Researcher: The target is a plant (Pentapetalae) coenzyme Q biosynthesis protein 4 homolog: MDTDELAYVTMRAREVHDFWHTLFDLPTNLIGETALKVIEFEQMGLPICLLSVVGGTARFSEKQRKMFYRHYFLWAIRAGMQCIDLMCVYYEQHFHEDLEDVRRKLQIVPSPIVP

The starting minibinder is: SSEELFLSYFIKVLSVLADIFQEFLEERRDDDDDDDDDDEEEIVRAFNRFFDRVVDAFVRLYRLFRESQ

Computed backbone of the complex, before any changes:
Amino acid sequence: MDTDELAYVTMRAREVHDFWHTLFDLPTNLIGETALKVIEFEQMGLPICLLSVVGGTARFSEKQRKMFYRHYFLWAIRAGMQCIDLMCVYYEQHFHEDLEDVRRKLQIVPSPIVP
Amino acid sequence: SSEELFLSYFIKVLSVLADIFQEFLEERRDDDDDDDDDDEEEIVRAFNRFFDRVVDAFVRLYRLFRESQ
Repeated sequence: MDTDELAYVTMRAREVHDFWHTLFDLPTNLIGETALKVIEFEQMGLPICLLSVVGGTARFSEKQRKMFYRHYFLWAIRAGMQCIDLMCVYYEQHFHEDLEDVRRKLQIVPSPIVP
Repeated sequence: SSEELFLSYFIKVLSVLADIFQEFLEERRDDDDDDDDDDEEEIVRAFNRFFDRVVDAFVRLYRLFRESQ
């Protein structure tokens, strides 16, 4: 990936980041942001995403660490691998669609219901 | 050097991810639910595939850095 492609992919990721929180049903707290970075890594292959995962896990409380390791990490790996290439989606074509219909079309596995 | 920086970054990322994976497996093995053992091979394959992607990402980053020199 050359420098211009890297800049484009990084800028695009920022533009769609908030929509991905909605798609995957992830909160904007530390666990949710960290889990989303795993998905972003699976989608874009950018090592900076992994630095964000390392940074996020370093800030976890013991309770947050157990929650993430037990319920979110493996899910995020699988969900990021399973969905289509989200960087190629024109999200404006989907703004009027029902959320569950969009998830089905994009092969989105929303975050787990934690007991 | 720049190569040392890439290696340090790569090793740190791998170390953290390996710790997460090991702790995940230890918590499953400490659970009294024996059904979890039947899924372990699939879980290991998923993590191995993920680690392969991590290695590939760092190799590509290193090659890009080399080409910019």

Where do they meet?

Modeller: Two binder helices lie across a mostly helical target surface. It includes hydrophobic Phe41, Pro47, Leu50, Val54, Phe73, Leu74 and Ile77, along with charged Glu42, Arg65, Arg70 and Arg78. All structures and binding effects here are computed predictions, not experimental findings.

Researcher: The first mutant has isoleucine in place of Lys12, methionine in place of Phe24 and lysine in place of Phe50. What happens?

Modeller: Lys12 grazes target Val54, Phe24 rests on target Arg70 and Leu74, and Phe50 meets target Val38, Phe41, Glu42, Phe73 and Ile77. Predicted affinity decreases, and no reliable pose emerges. Burying lysine's charge may be costly, but the three changes cannot be separated.

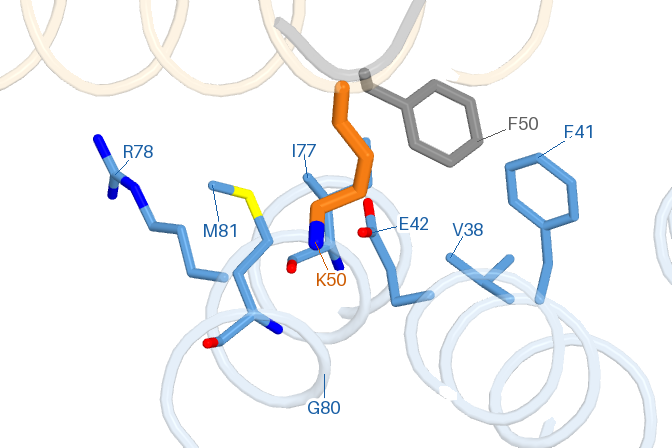
Lysine (orange) in place of Phe50 (gray), overlaid on the parent's pose near target Val38, Phe41 and Ile77 (blue). These views use one predicted model apiece and draw its polar contacts as dashes; a bond that most other predictions lack is treated as absent in the text.

Researcher: What about aspartate in place of Ala46, which only brushes target Leu74 and Ile77?

Modeller: Predicted affinity increases greatly, and this mutant becomes the parent. Asp46 forms a salt bridge with target Arg78, so the gain probably comes from giving that positive charge a close partner.

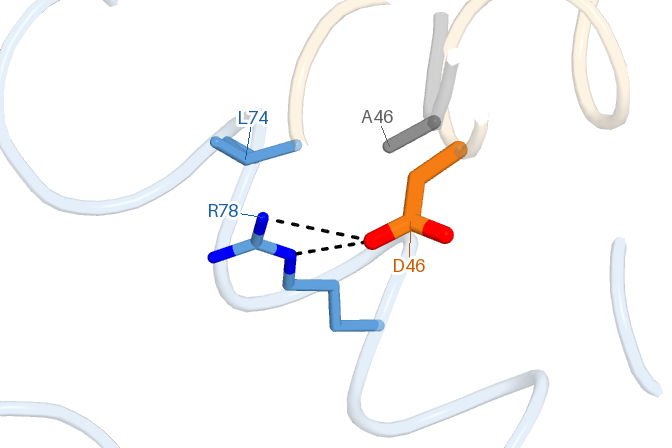
Aspartate in place of Ala46, with target Leu74 and Arg78.

Researcher: And alanine in place of Arg49, which lies against target Met81?

Modeller: Predicted affinity holds about level, so the parent stays. Alanine makes no lasting contact, but binder Arg53 shifts from target Glu42 toward Met81, perhaps compensating.

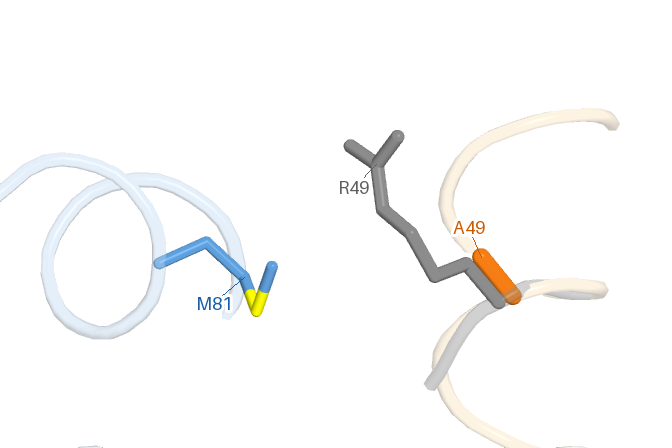
Alanine in place of Arg49, with target Met81.

Researcher: Binder Val16 touches target Val54. What does alanine in its place do?

Modeller: It brings a large decrease in predicted affinity. Alanine still reaches Val54, though binder Phe24 loses target Arg70. The smaller side chain may leave the hydrophobic packing loose.

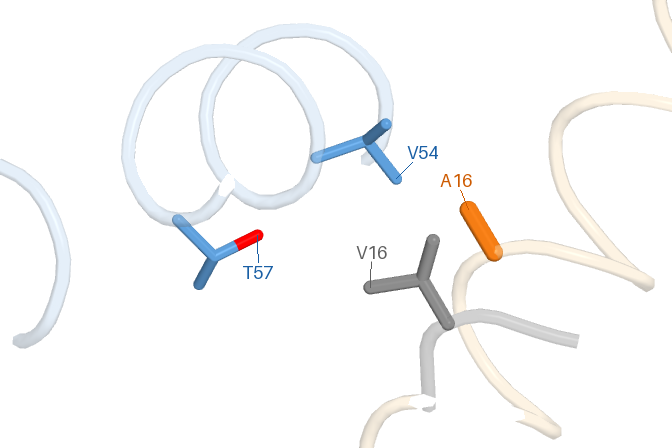
Alanine in place of Val16, with target Val54 and Thr57.

Researcher: How about leucine in place of Phe24, the ring against target Arg70 and Leu74?

Modeller: Predicted affinity decreases sharply. Leucine only skims target Tyr69 and Leu74, apparently giving up the ring's packing with little in return.

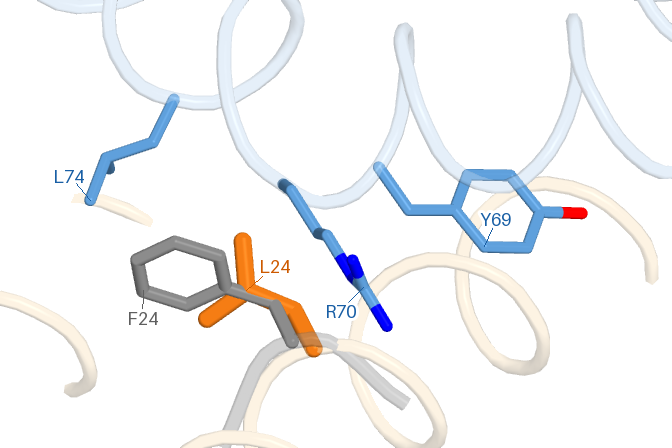
Leucine in place of Phe24, with target Tyr69, Arg70 and Leu74.

Researcher: Suppose glutamate goes in place of Arg53.

Modeller: In the parent, Arg53 rests on target Phe41 and holds target Glu42 by a salt bridge and a backbone hydrogen bond. With the change, predicted affinity decreases greatly and the pose becomes uncertain. Repulsion between the two glutamates is a likely cause.

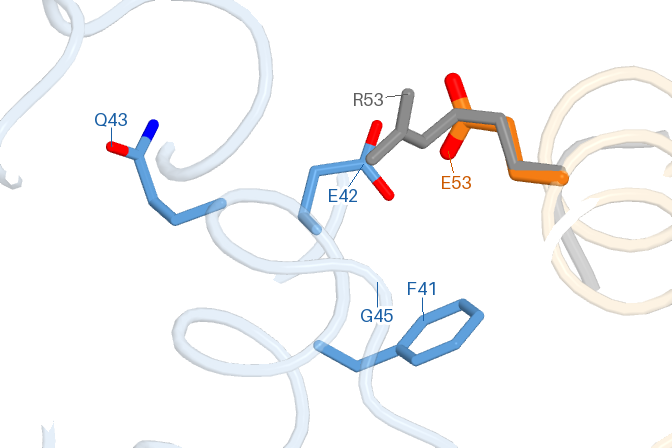
Glutamate in place of Arg53, with target Phe41 and Glu42.

Researcher: What about valine in place of Glu23, tyrosine in place of Glu27 and isoleucine in place of Phe47?

Modeller: Glu23 pairs with target Arg65 and touches Tyr69, Glu27 pairs with target Arg70, and Phe47 contacts target Phe73 and Ile77. The decrease in predicted affinity is large, with no dependable pose. Two salt bridges and an aromatic ring go together, so none can be singled out.

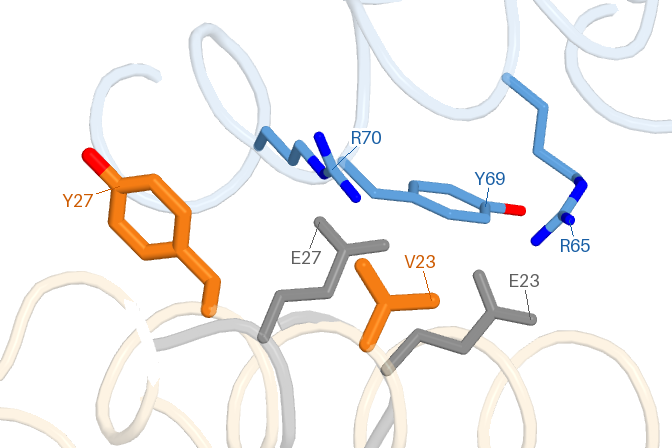
Valine in place of Glu23 and tyrosine in place of Glu27, with target Arg65, Tyr69 and Arg70.

Researcher: And lysine in place of binder Glu42, asparagine in place of Ala57 and tyrosine in place of Phe58?

Modeller: Binder Glu42 grazes target Arg78, Ala57 sits on target Phe41 and Pro47, and Phe58 also meets Pro47. Predicted affinity decreases steeply. Asn57 hydrogen-bonds to the backbone of target Gly45, but positions 57 and 58 both leave Pro47, and Lys42 brings positive charge near Arg78. Either the lost packing or the repulsion could contribute.

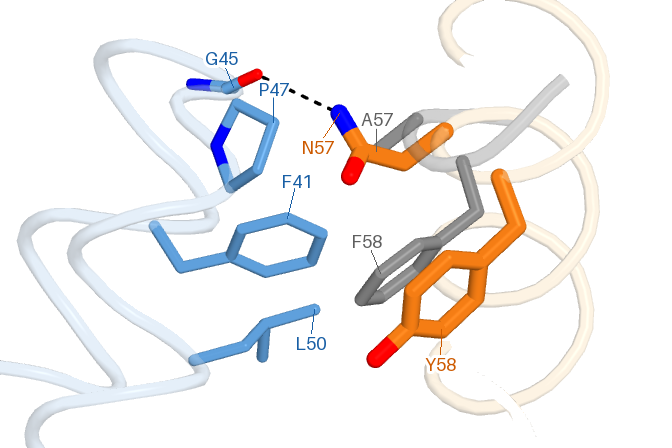
Asparagine in place of Ala57 and tyrosine in place of Phe58, with target Phe41, Gly45 and Pro47.

Researcher: The parent's Arg60 hydrogen-bonds to the backbone of target Gly45. What about tyrosine in its place?

Modeller: A large decrease in predicted affinity follows. Tyrosine finds no stable contact, and presumably cannot reproduce arginine's flexible reach to that loop.

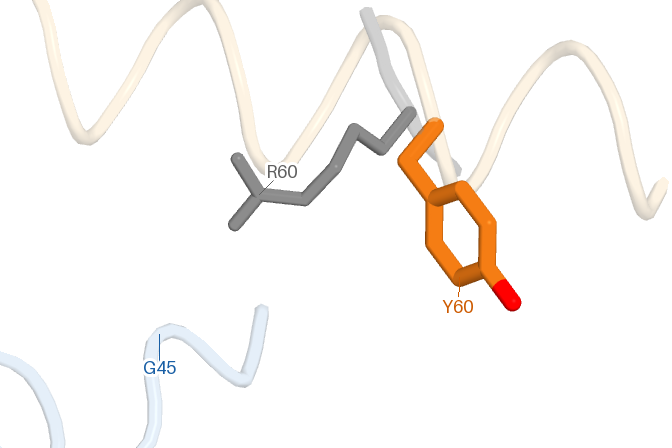
Tyrosine in place of Arg60, with target Gly45.

Researcher: What does tryptophan do in place of Phe50, among target Phe41, Glu42, Phe73 and Ile77?

Modeller: Predicted affinity decreases greatly, and no convincing pose is found. The larger ring may not fit the space.

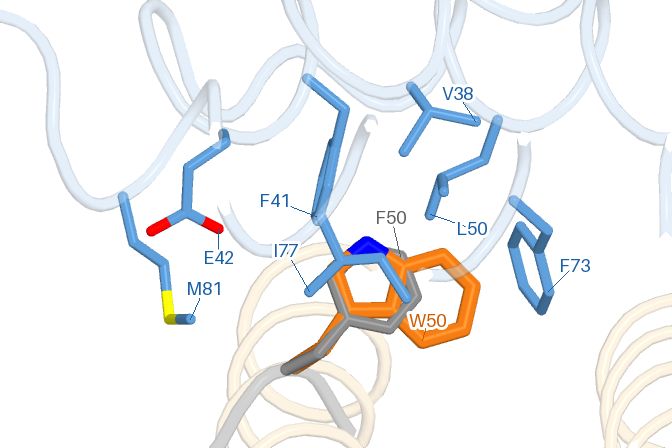
Tryptophan in place of Phe50, with target Phe41, Phe73 and Ile77.

Researcher: And serine in place of Phe24, which still lies on target Arg70 and Leu74?

Modeller: Predicted affinity increases, making this the parent. Serine hydrogen-bonds to the backbone of target Tyr69 and keeps contact with Leu74. Binder Ile20 gains target Thr57 and binder Phe21 gains Leu74, though contacts with target Phe73 and Met81 thin out. Serine may let the helix settle differently while supplying a bond that leucine's side chain cannot.

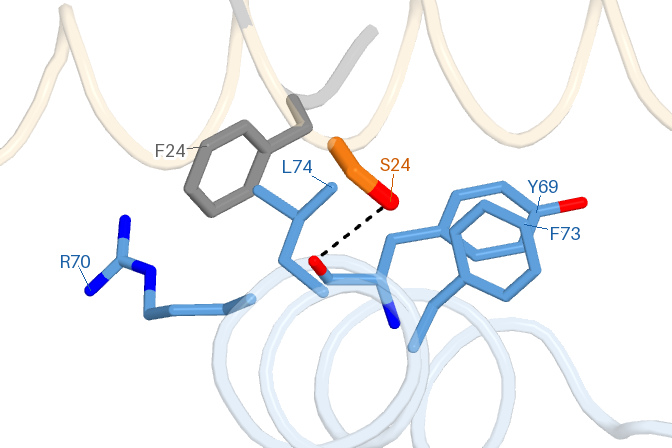
Serine in place of Phe24, with target Tyr69, Arg70 and Leu74.

Researcher: How does histidine fare in place of Arg53, which touches target Phe41 and pairs with target Glu42?

Modeller: There is little change in predicted affinity, and the parent stays. Histidine keeps Phe41 without the salt bridge. That suggests the earlier glutamate suffered from more than losing the bridge, probably from its negative charge.

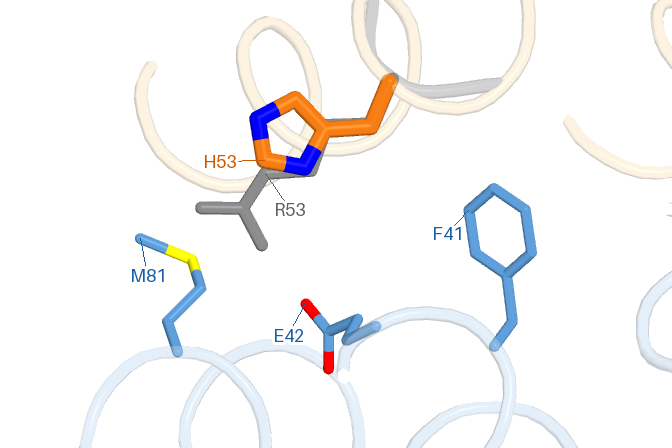
Histidine in place of Arg53, with target Phe41 and Glu42.

Researcher: What about arginine in place of Phe50, now against target Val38, Phe41, Glu42 and Ile77?

Modeller: Predicted affinity decreases heavily, leaving no trustworthy pose. Even with target Glu42 nearby, this mostly hydrophobic pocket seems unsuited to a charge.

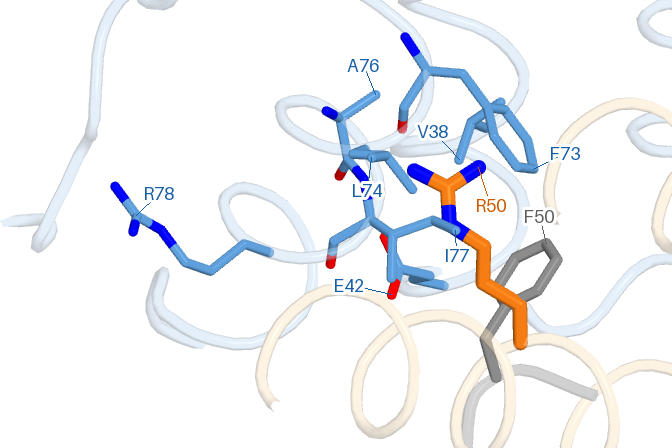
Arginine in place of Phe50, overlaid on the parent's pose near target Val38, Glu42 and Ile77.

Researcher: Take glutamine in place of Tyr9, leucine in place of Glu27 and glutamate in place of Asp31.

Modeller: In the parent, Tyr9 and Asp31 have no persistent target contact, while Glu27 forms a salt bridge with target Arg70. Predicted affinity increases, and all three changes are carried forward. Leu27 lies against target Tyr69 and Arg70, Gln9 brushes target Leu51, Glu31 brushes Arg70, and binder Leu17 regains target Phe73. Leucine's hydrophobic packing is a plausible reason, but no mutant isolates it.

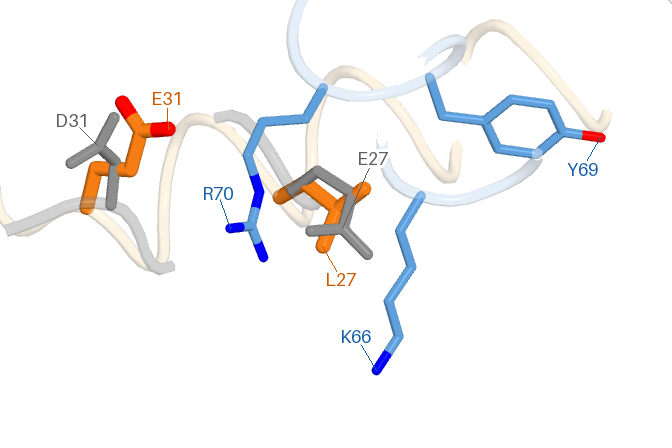
Leucine in place of Glu27 and glutamate in place of Asp31, with target Tyr69 and Arg70.

Researcher: And methionine in place of Glu23, which pairs with target Arg65 and touches Tyr69?

Modeller: Predicted affinity is essentially unchanged, so Glu23 stays. Methionine keeps Tyr69 but loses the salt bridge, which may add little once the cost of shedding water is paid.

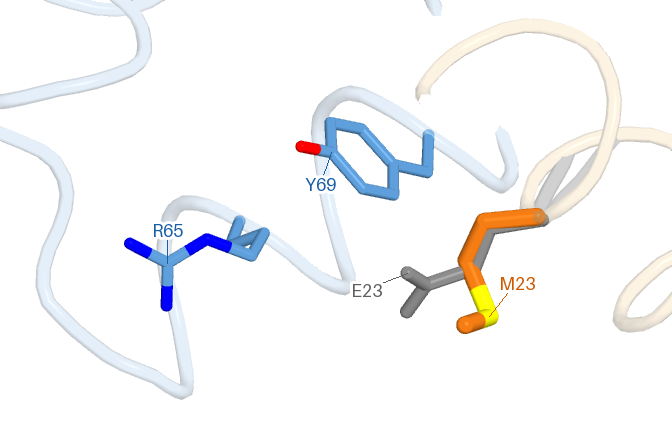
Methionine in place of Glu23, with target Arg65 and Tyr69.

Researcher: Leu61 rests on target Pro47. What about tyrosine in its place?

Modeller: The mutant roughly matches the parent in predicted affinity and is not kept. Tyrosine also rests on Pro47, so either side chain seems able to cover it.

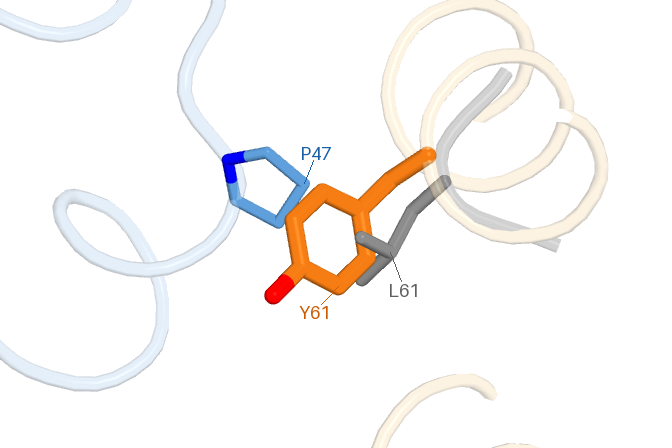
Tyrosine in place of Leu61, with target Pro47.

Researcher: What about isoleucine in place of Phe50, against target Val38, Phe41, Glu42 and Ile77?

Modeller: Predicted affinity decreases greatly. Isoleucine keeps the other contacts but misses Val38. Together with the tryptophan and arginine mutants, this suggests the pocket needs phenylalanine's shape as well as its hydrophobicity.

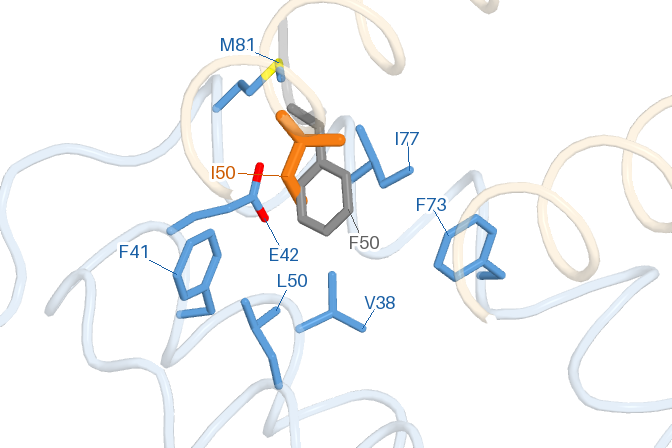
Isoleucine in place of Phe50, with target Val38, Phe41 and Ile77.

Researcher: And histidine in place of Arg53 in the current parent, where arginine still meets target Phe41 and Glu42?

Modeller: Predicted affinity again barely moves, and arginine stays. Histidine retains only Phe41, so the salt bridge looks dispensable here too.

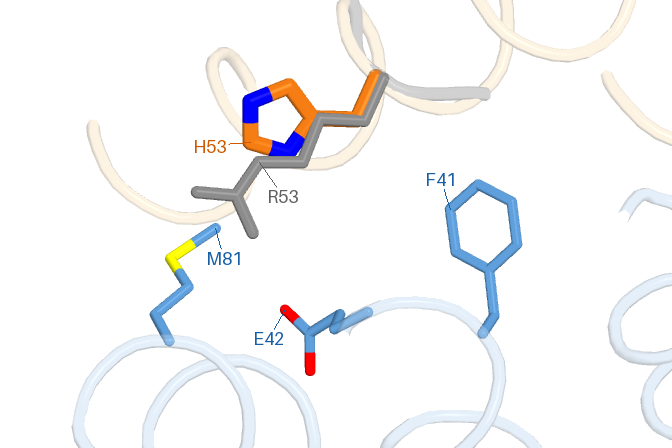
Histidine in place of Arg53, with target Phe41, Glu42 and Met81.

Researcher: Which design is best overall?

Modeller: The one carrying Gln9, Ser24, Leu27, Glu31 and Asp46. Its predicted affinity is far above the start's, and its interface is modelled with confidence. Its sequence is: SSEELFLSQFIKVLSVLADIFQESLELRRDEDDDDDDDDEEEIVRDFNRFFDRVVDAFVRLYRLFRESQ

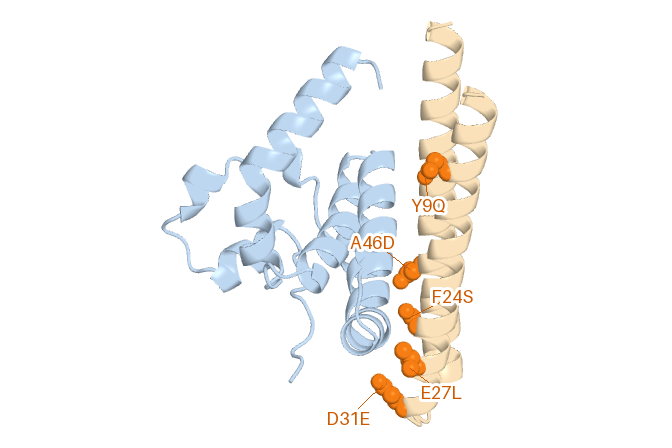
The final complex, with the target pale blue, the binder pale orange and the changed side chains as orange spheres.

Researcher: What does this target want from a binder?

Modeller: The predictions favor a closely fitted hydrophobic core, with binder Phe50 among target Val38, Phe41 and Ile77, and binder Val16 on target Val54. Binder Leu17, Ile20 and Phe47 cover target Phe73, while binder Ala57, Phe58 and Leu61 cover target Pro47, though most of these are not tested singly.

Around that core, they favor aspartate at binder position 46 facing target Arg78, and a small hydrogen-bonding serine at 24 beside the backbone of target Tyr69. Leucine at 27 looks suitable, with the caveat that it arrives with other changes. Binder positions 23, 49, 53 and 61 each tolerate an alternative.

The predictions argue against charge or a different size at binder position 50, alanine at 16, leucine at 24, tyrosine at 60, and a negative charge at 53 beside target Glu42.